Designing a nanobody against 8-oxo-dGTP diphosphatase

The target, 8-oxo-dGTP diphosphatase: MKSIEVVAGVLTRTQNGAVEFFATARGYGNYKGFWEFPGGKMEAGETREQALARELREELAVQVEVGDFICTVEHDYPNFHLTMHCLYCSMVGGELTLLEHEAARWVPLGDLDSLKWCPADIKVVENLKKCYI

The starting nanobody: QVQLQESGGGLVQPGGSLRLSCAASGLTVRITYSSWYRQAPGKERELVATTSRTGRSIQYADSVKGRFTISRDNAKNTVSLQMNSLKPEDTAVYYCNLEHDDPHDPLDYWGQGTQVTVSS

Modelled complex:
């Protein structure tokens, strides 16, 4: 089974004293319309932080500071295995622009379950809820 | 609909040069790897060259190292193969391959191929 190693970034903000998480909806493929935390495949020689900063710049046109590790998700899709390293991020520059995704939302903690998440991202949501209990 | 258009093939004498180009249209995703493969009659398809989006990972088949150069133009969604010092053994159909290593749905796209013939 093919394996891919990816990073995902959880951008946060505080709105009226409550944390919100930036989620994006895929505009392509078998999971078009499903929600994910933005990110992508690590390239040879990259650290997780380098890969995540590059992916967010390429997908969203933003510069980020990569923060604390959240979790690693291991997930079997029908034809490949996914290893996804999730880290917190904060914006430090750029103009947030959807270069690949069809939609985006800043989602309050209490509304995370209202989105139709990609299968692997469900575990990320579960971890986030544990962090903010 | 994603479509790959290959060009630049043809007949060339040994020692000559050709430049292959592959232009993609209809792409809605970023391509993570761009590659050229070739298949000679009666042989299996083989990797010739590949490059990552950033250019940090470039690989060549041993048989073409020093003679072939892969390059890409991310703004135009094109990938090229400069082929120098061509030999009869390079005769094959050359295929463009573009990969999107998506976390949830890996995709790849293939061109129809372009013939390269190296003959006196």
């Amino acid at each position: 089974m093919k394996s891919i190693e990816v990073v995902a970034g959880v951008l946060t903000r505080t709105q009226n004293g409550a944390v919100e998480f930036f989620a994006t909806a895929r505009g392509y493929g078998n999971y078009k319309g499903f929600w994910e935390f933005p990110g992508g495949k690590m390239e040879a020689g990259e650290t997780r932080e380098q890969a995540l900063a590059r992916e967010l710049r390429e997908e969203l046109a933003v510069q980020v500071e990569v923060g604390d590790f959240i979790c690693t998700v291991e997930h079997d899709y029908p034809n490949f295995h996914l290893t996804m390293h999730c880290l917190y991020c904060s914006m430090v520059g750029g103009e947030l622009t959807l270069l690949e995704h069809e939609a985006a939302r800043w989602v309050p903690l209490g509304d995370l379950d209202s989105l139709k998440w990609c299968p692997a991202d469900i575990k990320v949501v579960e971890n986030l809820k544990k962090c903010y209990i | 609909q994603v479509q790959l258009q290959e060009s630049g093939g043809g007949l060339v004498q040994p020692g000559g040069s050709l430049r292959l180009s592959c232009a993609a249209s209809g792409l809605t995703v970023r391509i993570t790897y761009s590659s050229w493969y070739r298949q000679a009659p009666g042989k299996e398809r083989e990797l010739v060259a590949t490059t990552s989006r950033t250019g940090r990972s470039i690989q060549y088949a041993d048989s073409v190292k020093g003679r072939f150069t892969i390059s890409r133009d991310n703004a135009k969604n094109t990938v090229s193969l400069q082929m120098n010092s061509l030999k009869p053994e390079d005769t094959a159909v050359y295929y463009c391959n573009l990969e999107h290593d998506d976390p949830h749905d890996p995709l790849d796209y293939w061109g129809q191929g372009t013939q390269v013939t190296v003959s006196s």

The site on the target includes an acidic stretch (Glu55, Glu58, Glu59), a loop bearing Tyr28 and Asn30, and strands bearing Val6, Lys41 and Met84. All structures and outcomes here are predictions, untested by experiment. Numbering is sequential along each chain, without an antibody scheme. Each round makes replacements in the baseline, the best nanobody so far.

1. What happens on changing arginine 30 to threonine in CDR1 and serine 52 to tyrosine in CDR2? The variant ranks lower. Arg30 forms salt bridges with the target's Glu55, Glu58, Glu59 and Glu100, while Ser52 hydrogen-bonds to its Glu43. The variant has no reliable pose, and either replacement could be responsible.

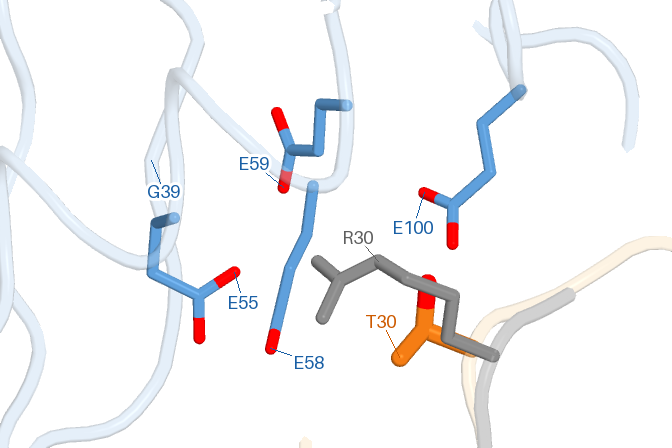
Arginine 30 to threonine, laid onto the earlier pose near target Glu55, Glu58, Glu59 and Glu100, with the old side chain gray, the new one orange and target residues blue. Here and below, any dashes link polar atoms that lie close in one sampled model; some don't hold up in repeat predictions, and the text doesn't count them.

2. How do threonine 54 to serine and arginine 56 to serine in CDR2 fare alongside aspartate 105 to glutamate in CDR3? Predicted affinity is about unchanged. Ser54 keeps a hydrogen bond to target Glu43, Ser56 gives up the salt bridge to target Glu46, and Glu105 preserves the hydrogen bonds to target Asn30. The baseline stays.

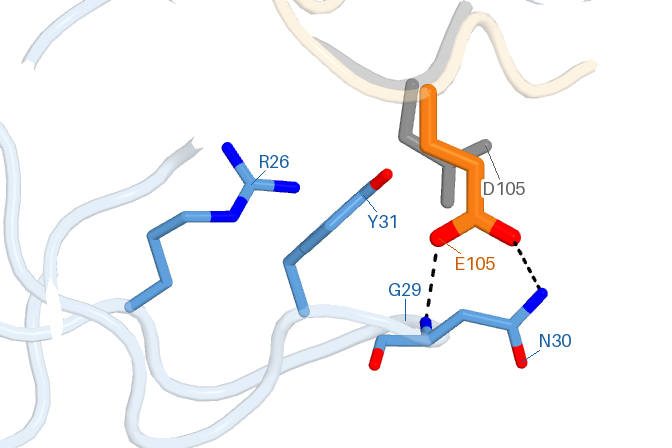
Aspartate 105 to glutamate, near target Arg26, Gly29, Asn30 and Tyr31.

3. What about arginine 30 to tyrosine alone? It underperforms in silico. No dependable pose emerges, but a rigid, neutral ring is plausibly a poor substitute for a flexible cation among the target's glutamates.

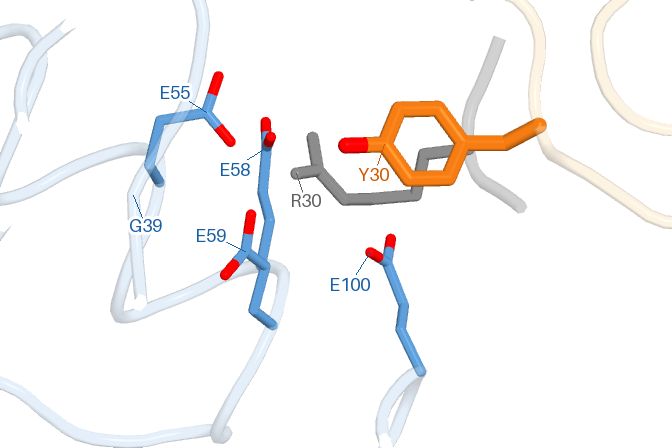
Arginine 30 to tyrosine, near target Glu55, Glu58, Glu59 and Glu100.

4. Where do aspartate 102 to glycine and aspartate 105 to asparagine take the design? The pair is a predicted loss. In the baseline, Asp102 makes a salt bridge with target Arg26 and a hydrogen bond with target Tyr28. The variant removes two negative charges from CDR3 and cannot be placed with confidence.

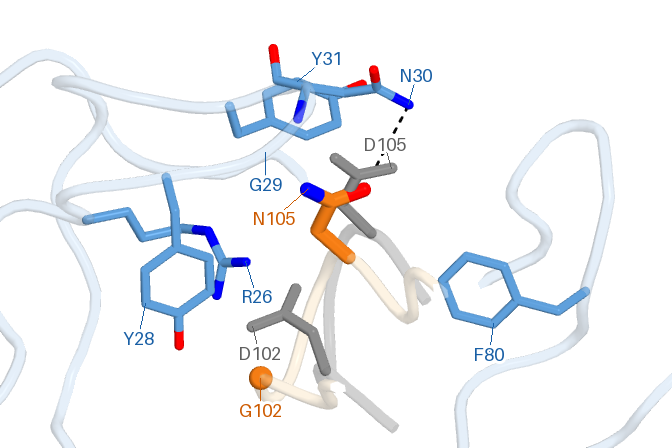
Aspartate 102 to glycine and aspartate 105 to asparagine, near target Arg26, Tyr28 and Asn30.

5. And aspartate 102 to glycine by itself? It is disfavored by the calculation. The pose is again uncertain, so this replacement could account for the previous result. Glycine cannot make either side-chain bond and may also loosen the loop.

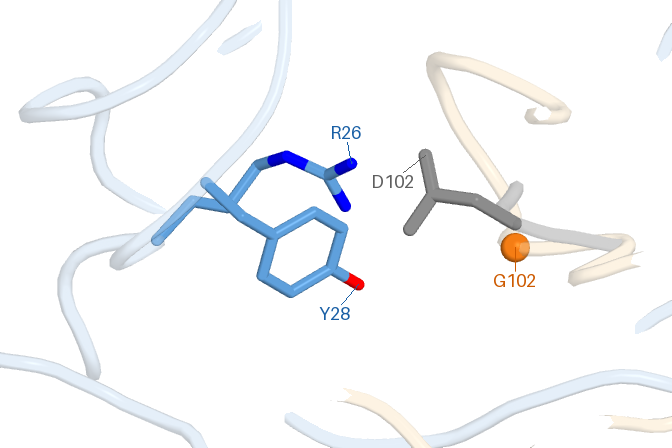
Aspartate 102 to glycine, near target Arg26 and Tyr28.

6. What follows from tyrosine 33 to tryptophan in CDR1 with aspartate 105 to glutamine? Predicted affinity is lower. Tyr33 rests against target Lys41, where a larger ring might not fit, and glutamine removes a charge beside target Asn30. With no trustworthy pose and no separate tests, the cause stays open.

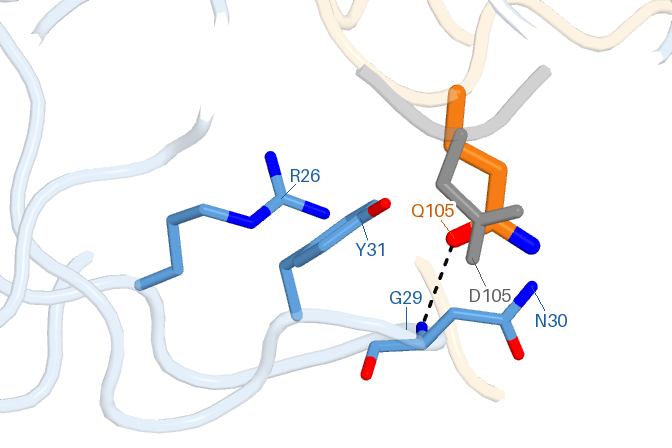
Aspartate 105 to glutamine, near target Arg26, Gly29, Asn30 and Tyr31.

7. How does the design respond to threonine 54 to tyrosine, arginine 56 to valine and proline 103 to isoleucine? It ranks lower. The original residues contact the target's Glu43, Glu46 and Val6, respectively. The model offers no convincing arrangement for the variant, leaving the three effects unresolved.

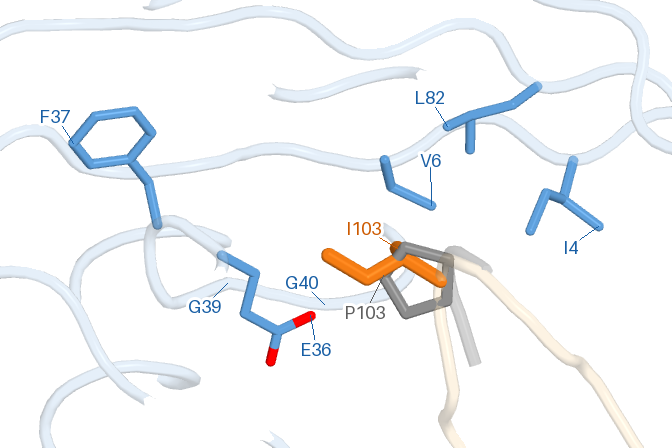
Proline 103 to isoleucine, near target Ile4, Val6, Gly39 and Leu82.

8. What does histidine 100 to arginine do in CDR3? It brings a large predicted gain and sets a new baseline. His100 lay against target Tyr28 and hydrogen-bonded to it, whereas Arg100 makes a backbone hydrogen bond to target Lys41. The binder's Tyr33 and Arg53 gain hydrogen bonds to the target's Ala44 and Glu43, while its Asp101 loses the salt bridge to target Lys2. The interface seems to resettle, though these contacts do not readily explain so large a gain.

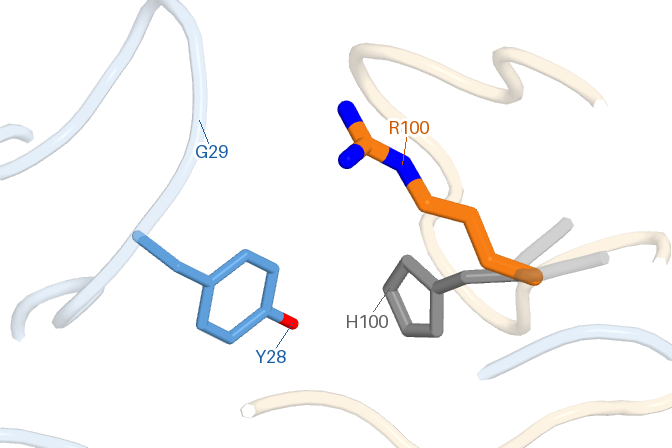
Histidine 100 to arginine, near target Tyr28 and Gly29.

9. What comes of arginine 30 to glutamine with threonine 32 to aspartate, both in CDR1? The variant ranks about level, so the baseline holds. Gln30 loses the salt bridges but keeps a backbone hydrogen bond to target Glu100. Asp32 touches target Lys41, as threonine did, while approaching the like charge of target Glu55. In this setting, position 30 evidently can do without a positive charge.

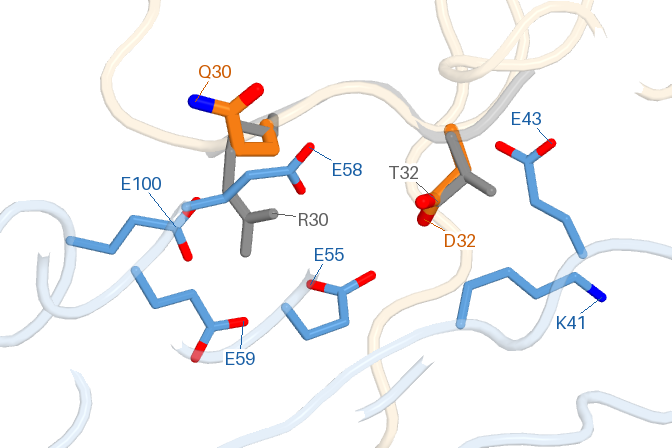
Arginine 30 to glutamine and threonine 32 to aspartate, near target Lys41, Glu55 and Glu100.

10. How do valine 29 to isoleucine, proline 103 to methionine and proline 106 to valine perform together? They outperform the baseline in silico, and all are carried forward. Ile29, in CDR1, adds target Glu100 to its contact with Tyr28. Where Pro103 met only target Val6, methionine also reaches Ala8, Gly39, Gly40 and Met84. Val106 stays on target Phe80 but lets go of Lys2 and Ile4. Filling a largely nonpolar pocket with methionine is a plausible contributor, although no replacement is isolated.

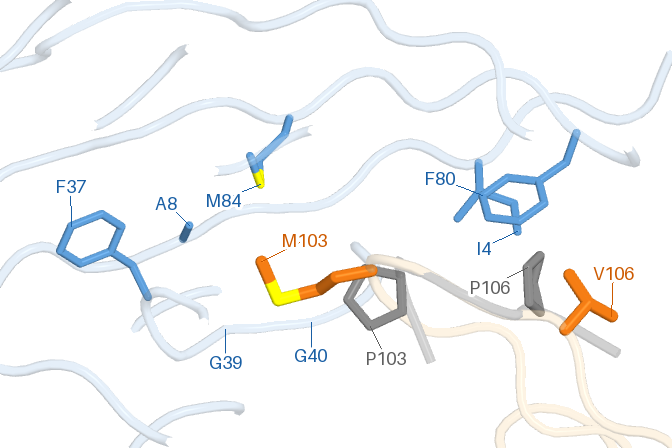
Proline 103 to methionine and proline 106 to valine, near target Ala8, Phe80 and Met84.

11. What if arginine 53 to aspartate in CDR2 accompanies methionine 103 to glutamine? The calculation disfavors the pair. Arg53 had a salt bridge to target Glu58, whereas Asp53 faces likely repulsion from both Glu58 and Glu43. Gln103 hydrogen-bonds to the target's Glu36 and Phe37 backbone but loses Ala8 and Gly40. Charge reversal, burial of a polar group or both could be at fault.

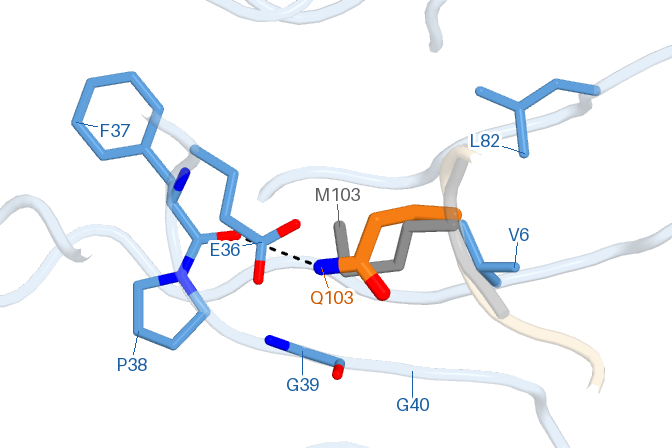
Methionine 103 to glutamine, near target Val6, Glu36 and Phe37.

12. What is the effect of isoleucine 29 to valine, aspartate 101 to arginine and aspartate 105 to glutamate? Predicted affinity stays much the same, and none is kept. Val29 loses touch with target Glu100. Arg101, in CDR3, still lies against target Ile4 and Lys41 but turns a salt bridge with Lys2 into a like-charge encounter. Glu105 adds a salt bridge to target Arg26, which may compensate.

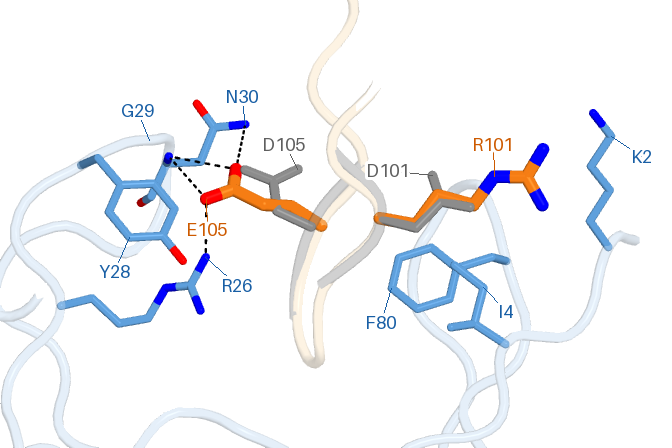
Aspartate 101 to arginine and aspartate 105 to glutamate, near target Lys2, Ile4, Arg26 and Asn30.

13. How about arginine 100 to histidine, aspartate 101 to leucine and methionine 103 to proline? The variant ranks far lower. In the current baseline, Arg100 hydrogen-bonds to target Tyr28 and forms a salt bridge with target Glu100; histidine keeps only the Tyr28 interaction. Pro103 retreats from the target's Ala8, Gly39 and Met84, and Leu101 drops the bridge to its Lys2. Undoing round 8 probably matters, but the other replacements may contribute.

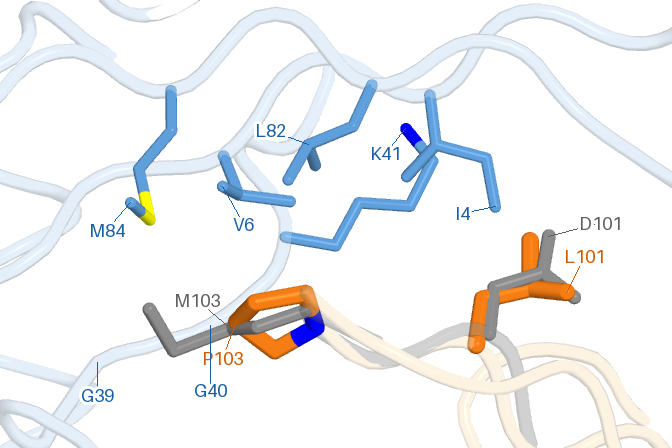
Methionine 103 to proline and aspartate 101 to leucine, near target Ile4, Val6, Lys41 and Met84.

14. What results from arginine 30 to lysine with aspartate 101 to valine? Predicted affinity is higher, and this becomes the baseline. Lys30 retains salt bridges to the target's Glu55, Glu58 and Glu59, losing the one to Glu100. Val101 gives up the bridge to target Lys2 but stays against Ile4 and Lys41, where a nonpolar side chain may be easier to bury. The credit cannot be divided between them.

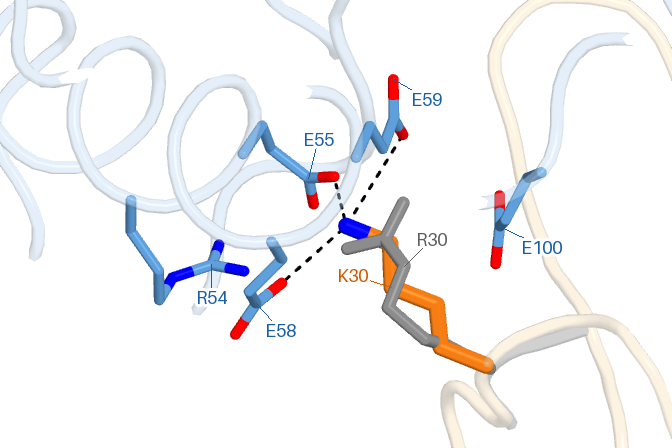
Arginine 30 to lysine, near target Arg54, Glu55, Glu58, Glu59 and Glu100.

15. How does isoleucine 29 to serine compare? It underperforms in silico. Serine still touches target Tyr28 but no longer Glu100. Valine lost that same contact in round 12 without an overall penalty, so the likelier cause is less nonpolar surface against the tyrosine ring.

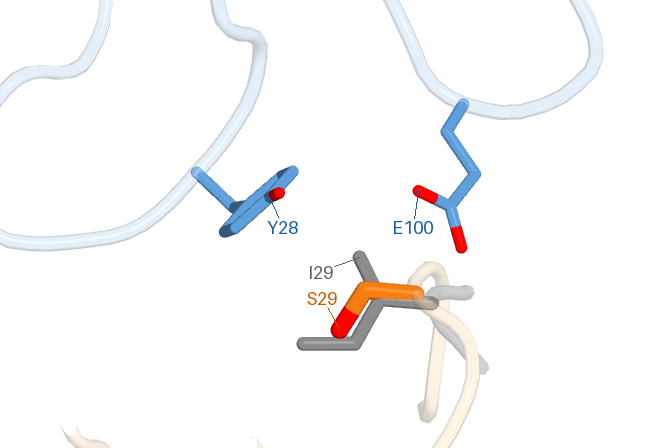
Isoleucine 29 to serine, near target Tyr28 and Glu100.

16. What does threonine 54 to serine do on its own? The result is a predicted loss. Thr54 hydrogen-bonds to target Glu43 and nestles against it and target Arg54, while serine only grazes Glu43. The binder's Ser52 and Arg53 also lose their hydrogen bonds to that glutamate. Threonine's methyl group may steady CDR2 here, though serine was tolerated in round 2, with other replacements and an earlier baseline.

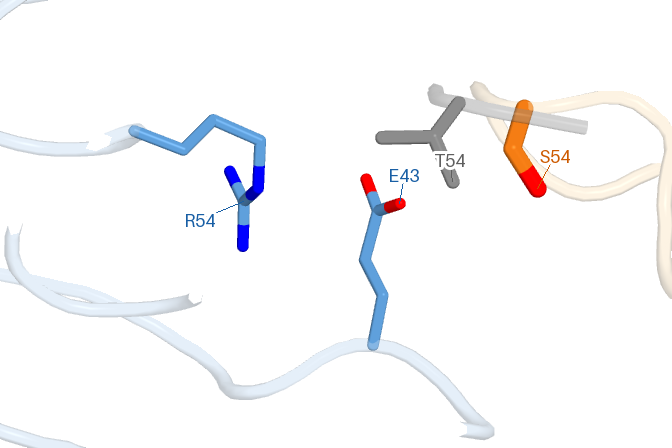
Threonine 54 to serine, near target Glu43 and Arg54.

The best design comes from round 14. It combines the replacements of rounds 8, 10 and 14, ranks far higher than the start and has a confidently predicted interface.

Its sequence: QVQLQESGGGLVQPGGSLRLSCAASGLTIKITYSSWYRQAPGKERELVATTSRTGRSIQYADSVKGRFTISRDNAKNTVSLQMNSLKPEDTAVYYCNLERVDMHDVLDYWGQGTQVTVSS

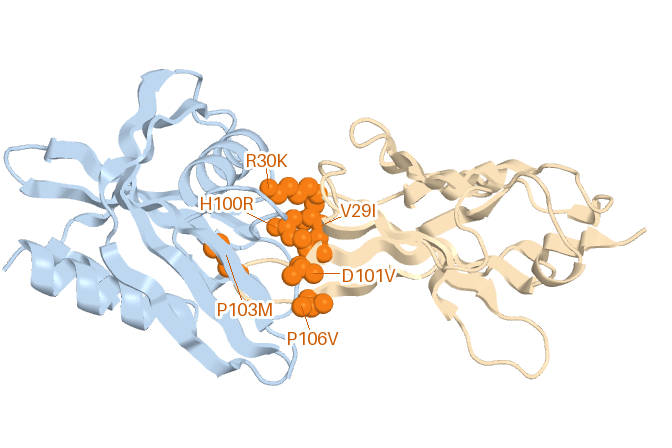
The final complex, with the target pale blue, the nanobody pale orange and side chains that differ from the start as orange spheres.

Against this target, the predictions most clearly favor arginine at binder position 100, beside the target's Tyr28 and Glu100, and aspartate at 102, facing its Arg26. They also favor a branched nonpolar residue at 29 and threonine at 54. Evidence from combined replacements supports methionine at 103 in the Val6–Met84 pocket, valine at 101 and 106, and arginine at 53 opposite target Glu58. Position 30 appears to suit a long, flexible, polar side chain, with lysine in the best design. The binder's His104, never varied, hydrogen-bonds to the target's Glu36, Tyr77 and Asp121 in both the starting and final models.

The calculation disfavors tyrosine at 30, glycine at 102, serine at 29 and, in the final setting, serine at 54. Less certainly, it argues against an acid at 53, glutamine at 103 and removing the negative charge at 105.